The target is a Sel1 repeat protein from an unclassified Sphingomonas.

Target sequence: MGIGLEGARFLQESRAEEAQRDTGAAWFELGICYSSGTGGTVIDLVEAHKWFNLAAMSGLEDAQHWRAEIACDMTPRQIADAQKAARAFLRTEVHAH

Starting nanobody, numbered sequentially along its chain: QVQLVESGGGLVQAGGSLRLSCAASGSFLSIGFAGWYRQAPGKQREVVATSFPDEPPDYADSVKGRFTISRDNDKNTVDLQMNNLKPEDTADYYCRALVRLSDGKAYLYWGQGTQVTVSS

A model of the two together, with the target as the first chain:
């Protein structure tokens, strides 16, 4: 599976469009994409863990499960980097009007 | 359907204080991440303060020690206490929050903004 429609839309959408969609699902699709390398991506477990962290924050239990599963193949440094990236994403990601 | 509504903005003299409040209107289960952002005329929107569940708040360097983000569990608001205000704090202030609705899905919202003007 490549970057799903919701994931791709999330990366490119305006503020108004963002408010109309299931953000947790979009983040989960991105996590799946990077954990499997589908849709023209390369497997990147740090990026996958970041997106699963964000999806889990939205309350998705599947994201918590997959985060734990991929963590088995990650170093503690990689996990820390992914957690930091998830927080930074929300802190610094703003949409221009 | 949920809207984030900011309040508490206005005109204040330098050195003064304001308290901004962000309320989620409508039916929702919880607010996870929340943050305050600001945009001065002609500038890009920038982060001011963020609140993640179970973590200490984080602040932009320019407001550290002067601004405090907090959650009011009684009112279900995310507040920004702004003390020792300076003219460079003049901006539109926006709240942003990850809101879990009664359908179990989560949505990332921006508020419509509240104007803060700090005169010298």
């Amino acid at each position: 599976m490549g970057i799903g429609l919701e994931g791709a839309r999330f990366l490119q959408e305006s503020r108004a469009e963002e408010a109309q969609r299931d953000t947790g699902a979009a983040w989960f699709e991105l996590g799946i994409c990077y954990s499997s390398g589908t849709g023209g991506t390369v497997i990147d477990l740090v990026e996958a863990h970041k997106w699963f962290n964000l999806a889990a924050m939205s309350g998705l239990e599947d994201a918590q499960h997959w985060r734990a599963e991929i963590a088995c193949d990650m170093t503690p440094r990689q996990i820390a980097d992914a957690q930091k990236a998830a927080r930074a994403f929300l802190r610094t990601e703003v949409h221009a009007h | 359907q949920v809207q984030l509504v900011e309040s508490g903005g206005g005109l204040v003299q330098a050195g003064g204080s304001l308290r901004l409040s962000c309320a989620a209107s409508g039916s929702f289960l919880s607010i996870g991440f929340a943050g305050w952002y600001r945009q001065a005329p002609g500038k890009q929107r920038e982060v001011v303060a963020t609140s993640f569940p179970d973590e200490p708040p984080d602040y932009a360097d320019s407001v550290k020690g002067r601004f405090t983000i907090s959650r009011d569990n009684d009112k279900n608001t995310v507040d920004l206490q702004m003390n020792n205000l300076k003219p460079e704090d003049t901006a539109d202030y926006y709240c942003r929050a990850l809101v879990r609705l009664s359908d179990g899905k989560a949505y990332l919202y921006w508020g419509q903004g509240t104007q803060v003007t700090v005169s010298s």

All structures and binding changes here are computational predictions, not experimental observations.

## Candidate 1

Problem: Binder L98 rests on target W27, M57 and S58. Binder L108 touches target T23 and W27, and its backbone hydrogen-bonds to T23. Does L98R+L108F improve binding?

Solution: No, predicted binding is far worse, so the starting design remains the incumbent. No reliable pose emerges, but charge and bulk may both fit poorly beside the target's tryptophan.

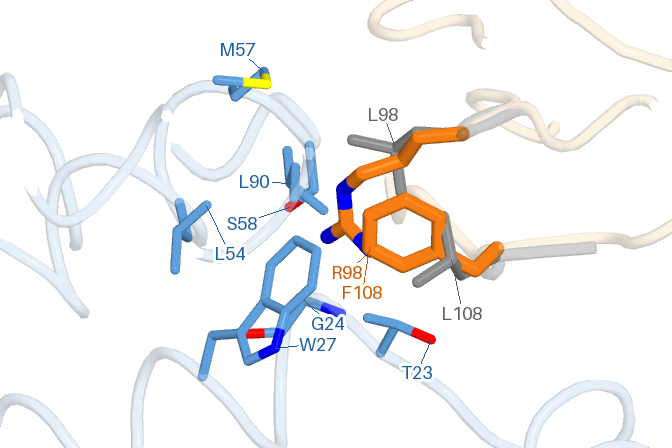
L98R+L108F overlaid on the incumbent's pose near target W27 and M57, with old side chains gray, new ones orange and target residues blue. Here and below, any dashes link polar atoms that lie close in one sampled model; a bond that most other predictions lack is treated as absent in the text.

## Candidate 2

Problem: Binder R100 touches target G59, while binder A106 meets target S58 and pairs backbones with T23. True or false: R100E+A106V strengthens binding.

Solution: False; modelled binding gets weaker. The new contacts are uncertain. Branched valine might disturb the backbone pairing, or the charge reversal might be responsible.

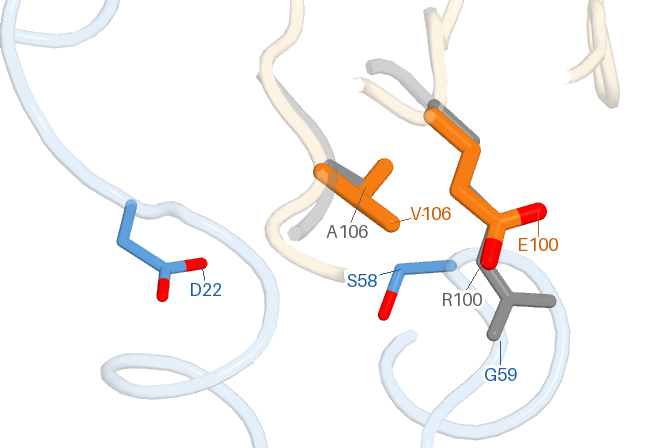
R100E+A106V near target D22, S58 and G59.

## Candidate 3

Problem: Binder F33 lies against target L90, and binder L108 against target T23 and W27. Could F33W+L108R weaken the interaction?

Solution: Yes, it is predicted to weaken it greatly. The binder cannot be placed with confidence; a larger ring and a new charge plausibly disrupt these mostly nonpolar contacts.

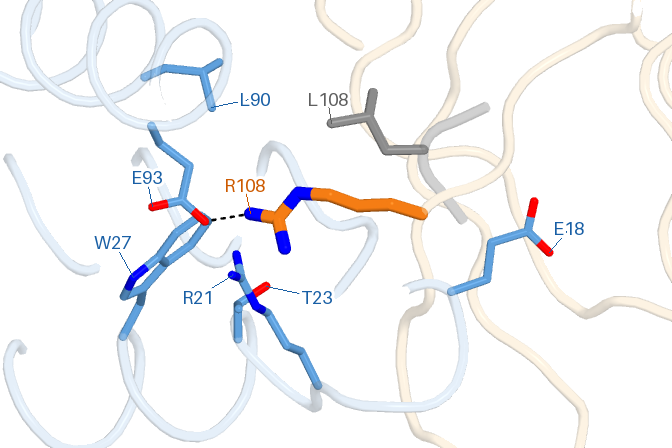
L108R near target T23, W27 and L90.

## Candidate 4

Problem: Binder R100 contacts target G59, and binder L108 contacts target T23 and W27. Relative to the incumbent, is R100E+L108F a tighter or a looser binder?

Solution: Much looser, by prediction, with no dependable pose. Both candidates containing L108F fall steeply, which suggests that a rigid ring fits badly there, though neither isolates the edit.

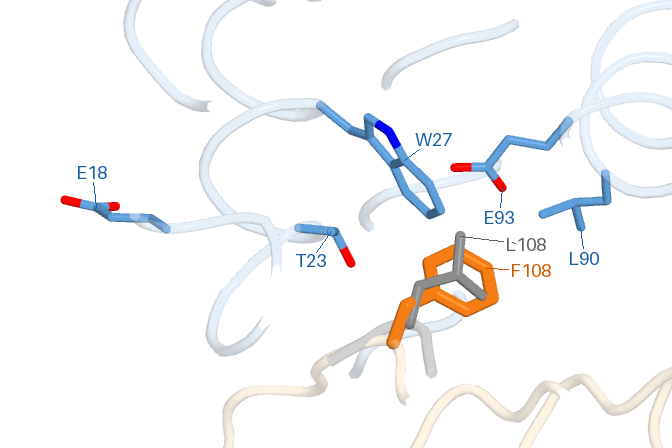
L108F beside target T23 and W27.

## Candidate 5

Problem: Binder T50 touches and hydrogen-bonds to target R91, and binder R100 meets target G59. For T50D+R100T, indicate the direction of any change in binding.

Solution: Downward: computed binding deteriorates, and the geometry is unresolved. Aspartate could attract target R91, but binder D58 already pairs with it, so a second acid may bring repulsion. Shortening binder R100 could also matter.

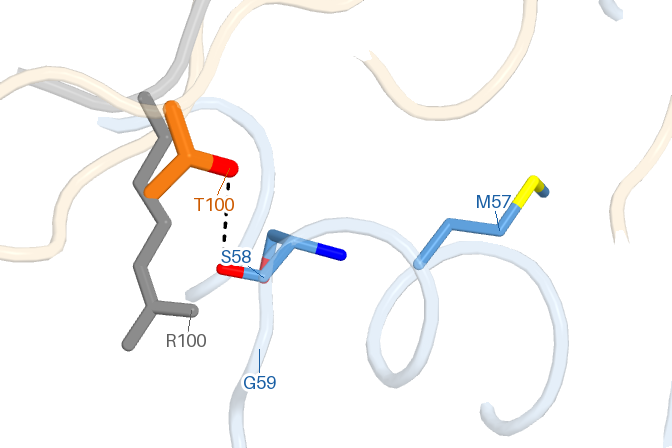
R100T near target M57, S58 and G59.

## Candidate 6

Problem: Binder F52 nestles among target M57, R87 and L90, while binder L108 covers target T23 and W27. Does binding get worse or better with F52W+L108E?

Solution: Far worse, the prediction says. No trustworthy pose shows why, but tryptophan may overfill its space, and glutamate is costly to shield from water.

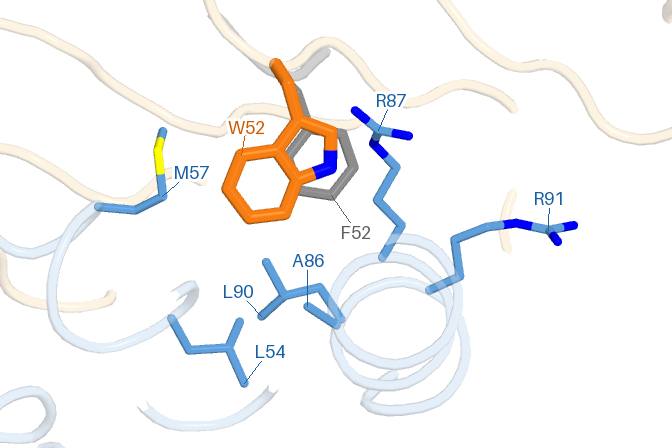
F52W among target M57, R87 and L90.

## Candidate 7

Problem: Binder D58 forms a salt bridge with target R91, and binder L98 contacts target W27, M57 and S58. Does D58E+L98D make the nanobody bind better?

Solution: No, it is expected to bind far worse, and its placement is unclear. Charge at binder position 98 again looks unsuited to the largely nonpolar patch, although the longer acid at 58 may contribute.

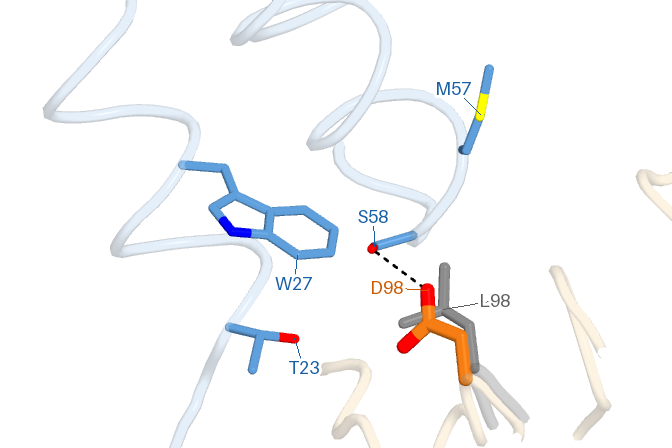
L98D near target W27, M57 and S58.

## Candidate 8

Problem: Binder R96 forms salt bridges with target E18 and E93 and hydrogen-bonds to the latter's backbone. Binder Y107 leans on target R21 and D22. True or false: R96Q+Y107M strengthens binding.

Solution: False; predicted binding gets weaker, with no settled pose. Losing a positive charge near two target acids is a plausible cause, though the methionine's effect cannot be separated.

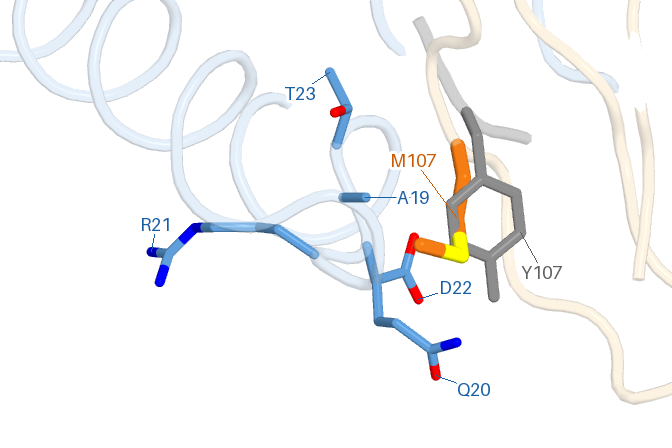
Y107M beside target R21, D22 and T23.

## Candidate 9

Problem: Binder R96 still pairs with target E18 and E93, and binder Y107 touches target R21 and D22. Could R96K+Y107N weaken the interaction?

Solution: Unlikely; it is predicted to strengthen it greatly, and both edits enter the incumbent. Binder K96 trades the salt bridges for a hydrogen bond to the backbone of target L90. Binder N107 hydrogen-bonds to the backbones of target R21 and T23 and to the T23 side chain. Elsewhere, binder Y37, R100 and A106 gain hydrogen bonds, while R45 and Y109 lose packing.

A short amide probably suits this polar stretch of the target better than a ring, while lysine preserves the positive charge. Neither edit can take sole credit.

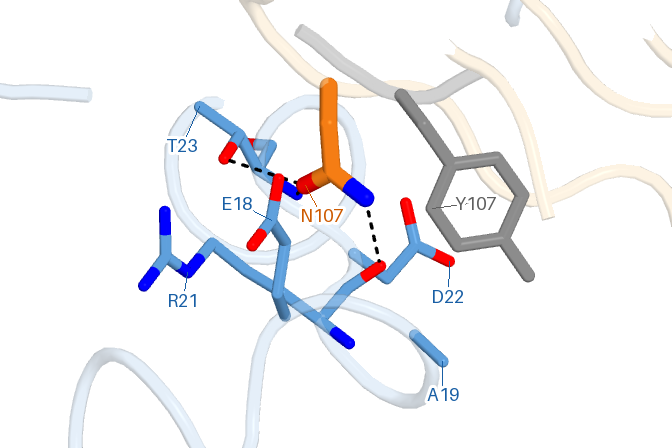
Y107N beside target R21, D22 and T23.

## Candidate 10

Problem: Binder F33 and F52 both touch target L90, with F52 also reaching target M57 and R87. Is F33L+F52E tighter or looser than the incumbent?

Solution: Far looser in the model, and without a credible pose. Any attraction between glutamate and target R87 apparently fails to repay the removal of two aromatic rings.

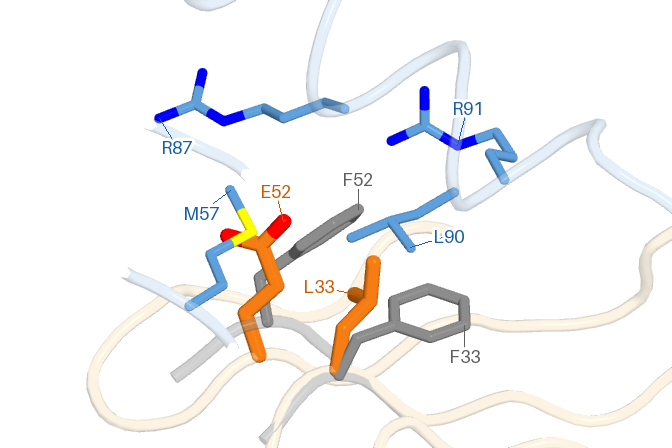
F33L+F52E overlaid on the incumbent's pose near target M57, R87 and L90.

## Candidate 11

Problem: Binder F33 contacts target L90. Binder A106 touches target S58, and its backbone bonds to target D22, T23 and G24. Which way, if any, does F33M+A106T move binding?

Solution: Downward: predicted binding deteriorates sharply. The contacts cannot be established, but threonine may crowd the closely paired backbones, and flexible methionine may replace a flat ring poorly.

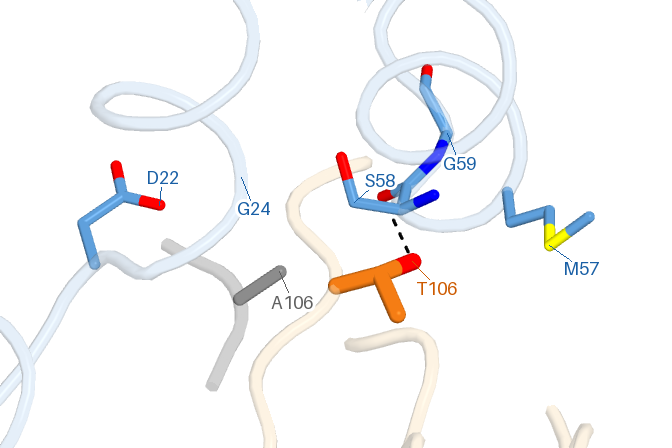
A106T near target D22, G24 and S58.

## Candidate 12

Problem: Binder F33 rests on target L90, and binder N107 hydrogen-bonds to target R21 and T23. Is binding worse or better with F33E+N107G?

Solution: Much worse, as computed, with the pose left uncertain. Glycine has no side chain to make those bonds, and glutamate would put charge against a leucine, so either could hurt.

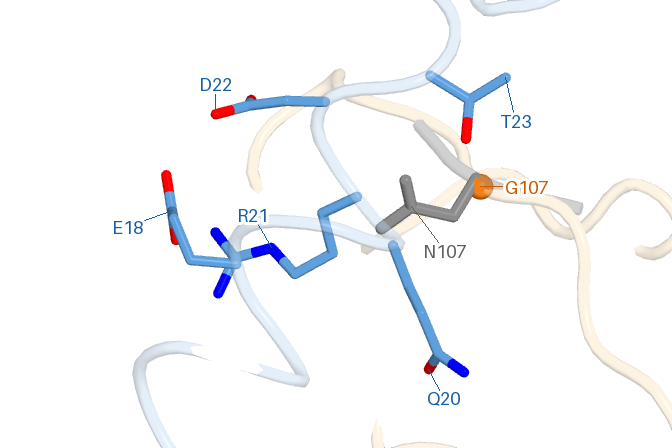
N107G beside target R21 and T23.

## Candidate 13

Problem: Binder F33 and F52 together cover target M57, R87 and L90. Does F33L+F52Q improve binding?

Solution: No, modelled binding is far worse, and no convincing arrangement appears. Neutral glutamine fails in the same pairing as glutamate, suggesting that lost aromatic packing matters beyond any charge effect.

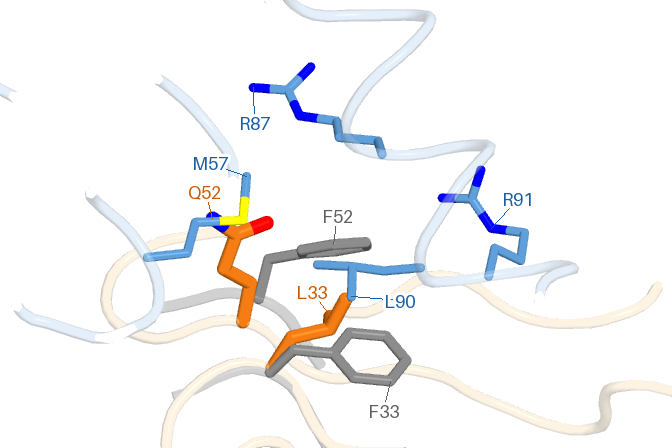
F33L+F52Q overlaid on the incumbent's pose near target M57, R87 and L90.

## Candidate 14

Problem: Binder F33 meets target L90, while binder R100 touches target G59 and bonds to the backbone of S58. True or false: F33G+R100V strengthens binding.

Solution: False; binding is expected to be much weaker. The structure is uncertain, but glycine probably leaves a gap, and valine's side chain cannot donate a hydrogen bond.

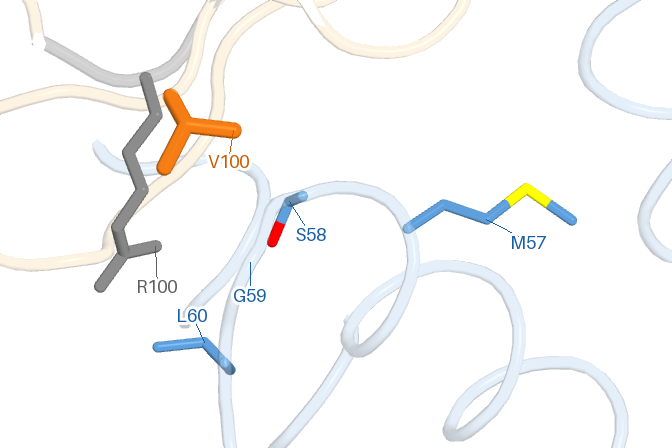
R100V overlaid on the incumbent's pose near target S58 and G59.

## Candidate 15

Problem: Binder F33 touches target L90, and binder D58 pairs with target R91. Could F33I+D58G weaken the interaction?

Solution: Yes, a large loss is predicted. No reliable pose is available, though glycine cannot keep the salt bridge and isoleucine may cover the target leucine less well.

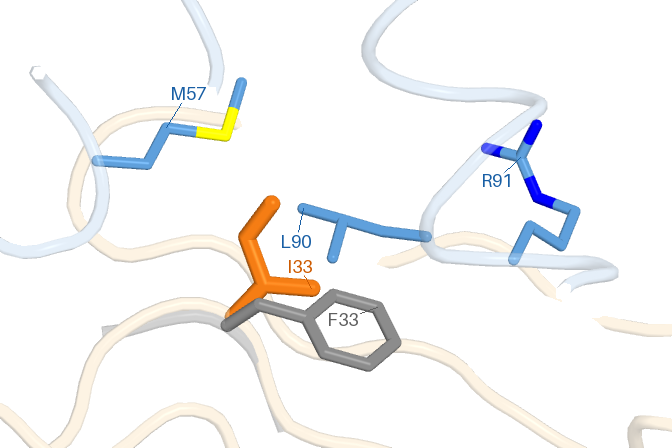
F33I overlaid on the incumbent's pose near target L90 and R91.

## Candidate 16

Problem: Binder F33 and D58 again start against target L90 and R91, respectively. Relative to the incumbent, is F33L+D58E tighter or looser?

Solution: Far looser, according to the model. Binder L33 touches target L90 and M57 and pairs backbones with M57, while binder E58 bridges to target R87 and R91. However, binder Y37 and K96 lose their hydrogen bonds to the target backbone around L90. The local gains may come at the price of a shifted fit against that helix.

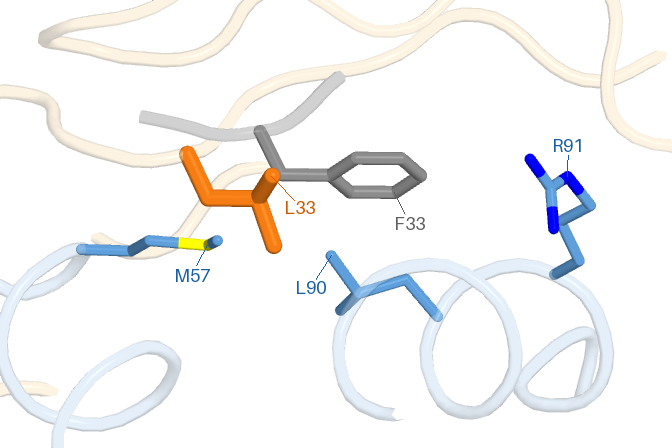
F33L among target M57, L90 and R91.

## Candidate 17

Problem: Binder K105 bonds to the backbone of target Q20 and touches D22. Binder L108 now contacts target W27 and L90. For K105R+L108I, indicate the direction of any change in binding.

Solution: Upward: predicted binding improves greatly, and both edits carry forward. Binder R105 bonds to the backbone of target R21 and still touches D22, while binder I108 rests on target W27. Binder Y37 and R45 gain packing on target V94, although some contacts elsewhere disappear.

Isoleucine changes shape while staying nonpolar, and arginine offers several hydrogen-bond donors to the target loop. Either or both may improve the fit.

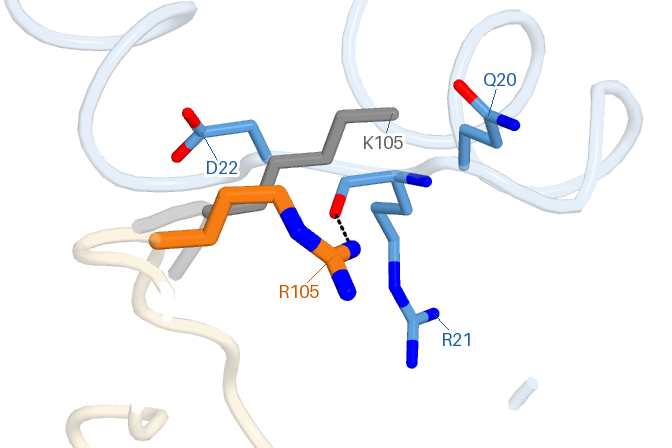
K105R beside target Q20, R21 and D22.

## Candidate 18

Problem: Neither binder G32 nor V99 contacts the target consistently. Does binding get worse or better with G32K+V99I?

Solution: Better, by prediction, and this becomes the incumbent. Binder K32 reaches target S58, and binder P53 and E55 gain packing on target M57 and R87, respectively. The lysine may extend the interface. Binder I99 still makes no steady contact, so any contribution from it is probably indirect.

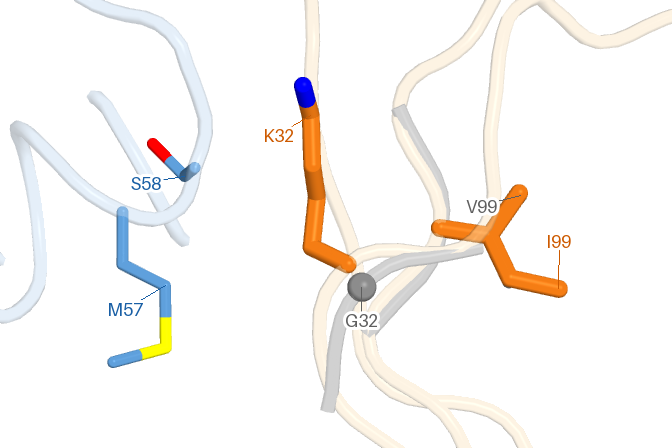
G32K+V99I with target M57 and S58.

## Candidate 19

Problem: Binder D58 forms a salt bridge with target R91, while binder Y109 now lacks a steady contact. Does D58H+Y109K make the nanobody bind better?

Solution: No, computed binding is far worse, and the incumbent stays. Binder H58 touches target R91 without a salt bridge, and binder K109 finds no lasting partner. The lost charge pair is the likelier cause, though it is not isolated.

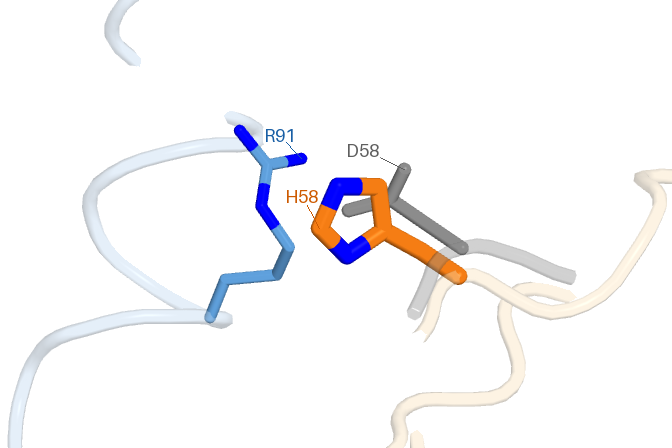
D58H beside target R91.

## What the target wants

The best design carries G32K+R96K+V99I+K105R+Y107N+L108I and is predicted to bind far better than the start.

Final sequence: QVQLVESGGGLVQAGGSLRLSCAASGSFLSIKFAGWYRQAPGKQREVVATSFPDEPPDYADSVKGRFTISRDNDKNTVDLQMNNLKPEDTADYYCKALIRLSDGRANIYWGQGTQVTVSS

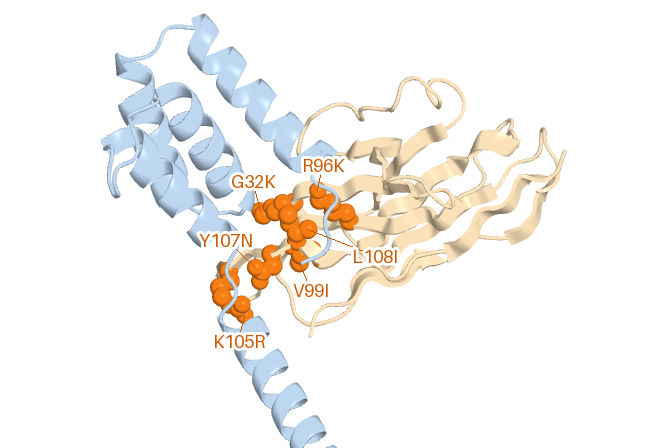
The final complex, with the target pale blue, the binder pale orange and side chains that differ from the start as orange spheres.

The predictions favor a nonpolar center: phenylalanines at binder positions 33 and 52 against target L90, and leucine at 98 and isoleucine at 108 against target W27. Along target R21 to G24, they favor hydrogen bonds from binder R105, N107 and the backbone of a small A106. They also favor binder D58 opposite target R91, binder K96 near the backbone of target L90 and E93, and binder K32 beside target S58.

Because all edits come in pairs, these single-position preferences are inferences. On that basis, avoid charge at binder positions 98 and 108, a ring at 108, branching at 106, and replacing F33, F52, D58 or R100.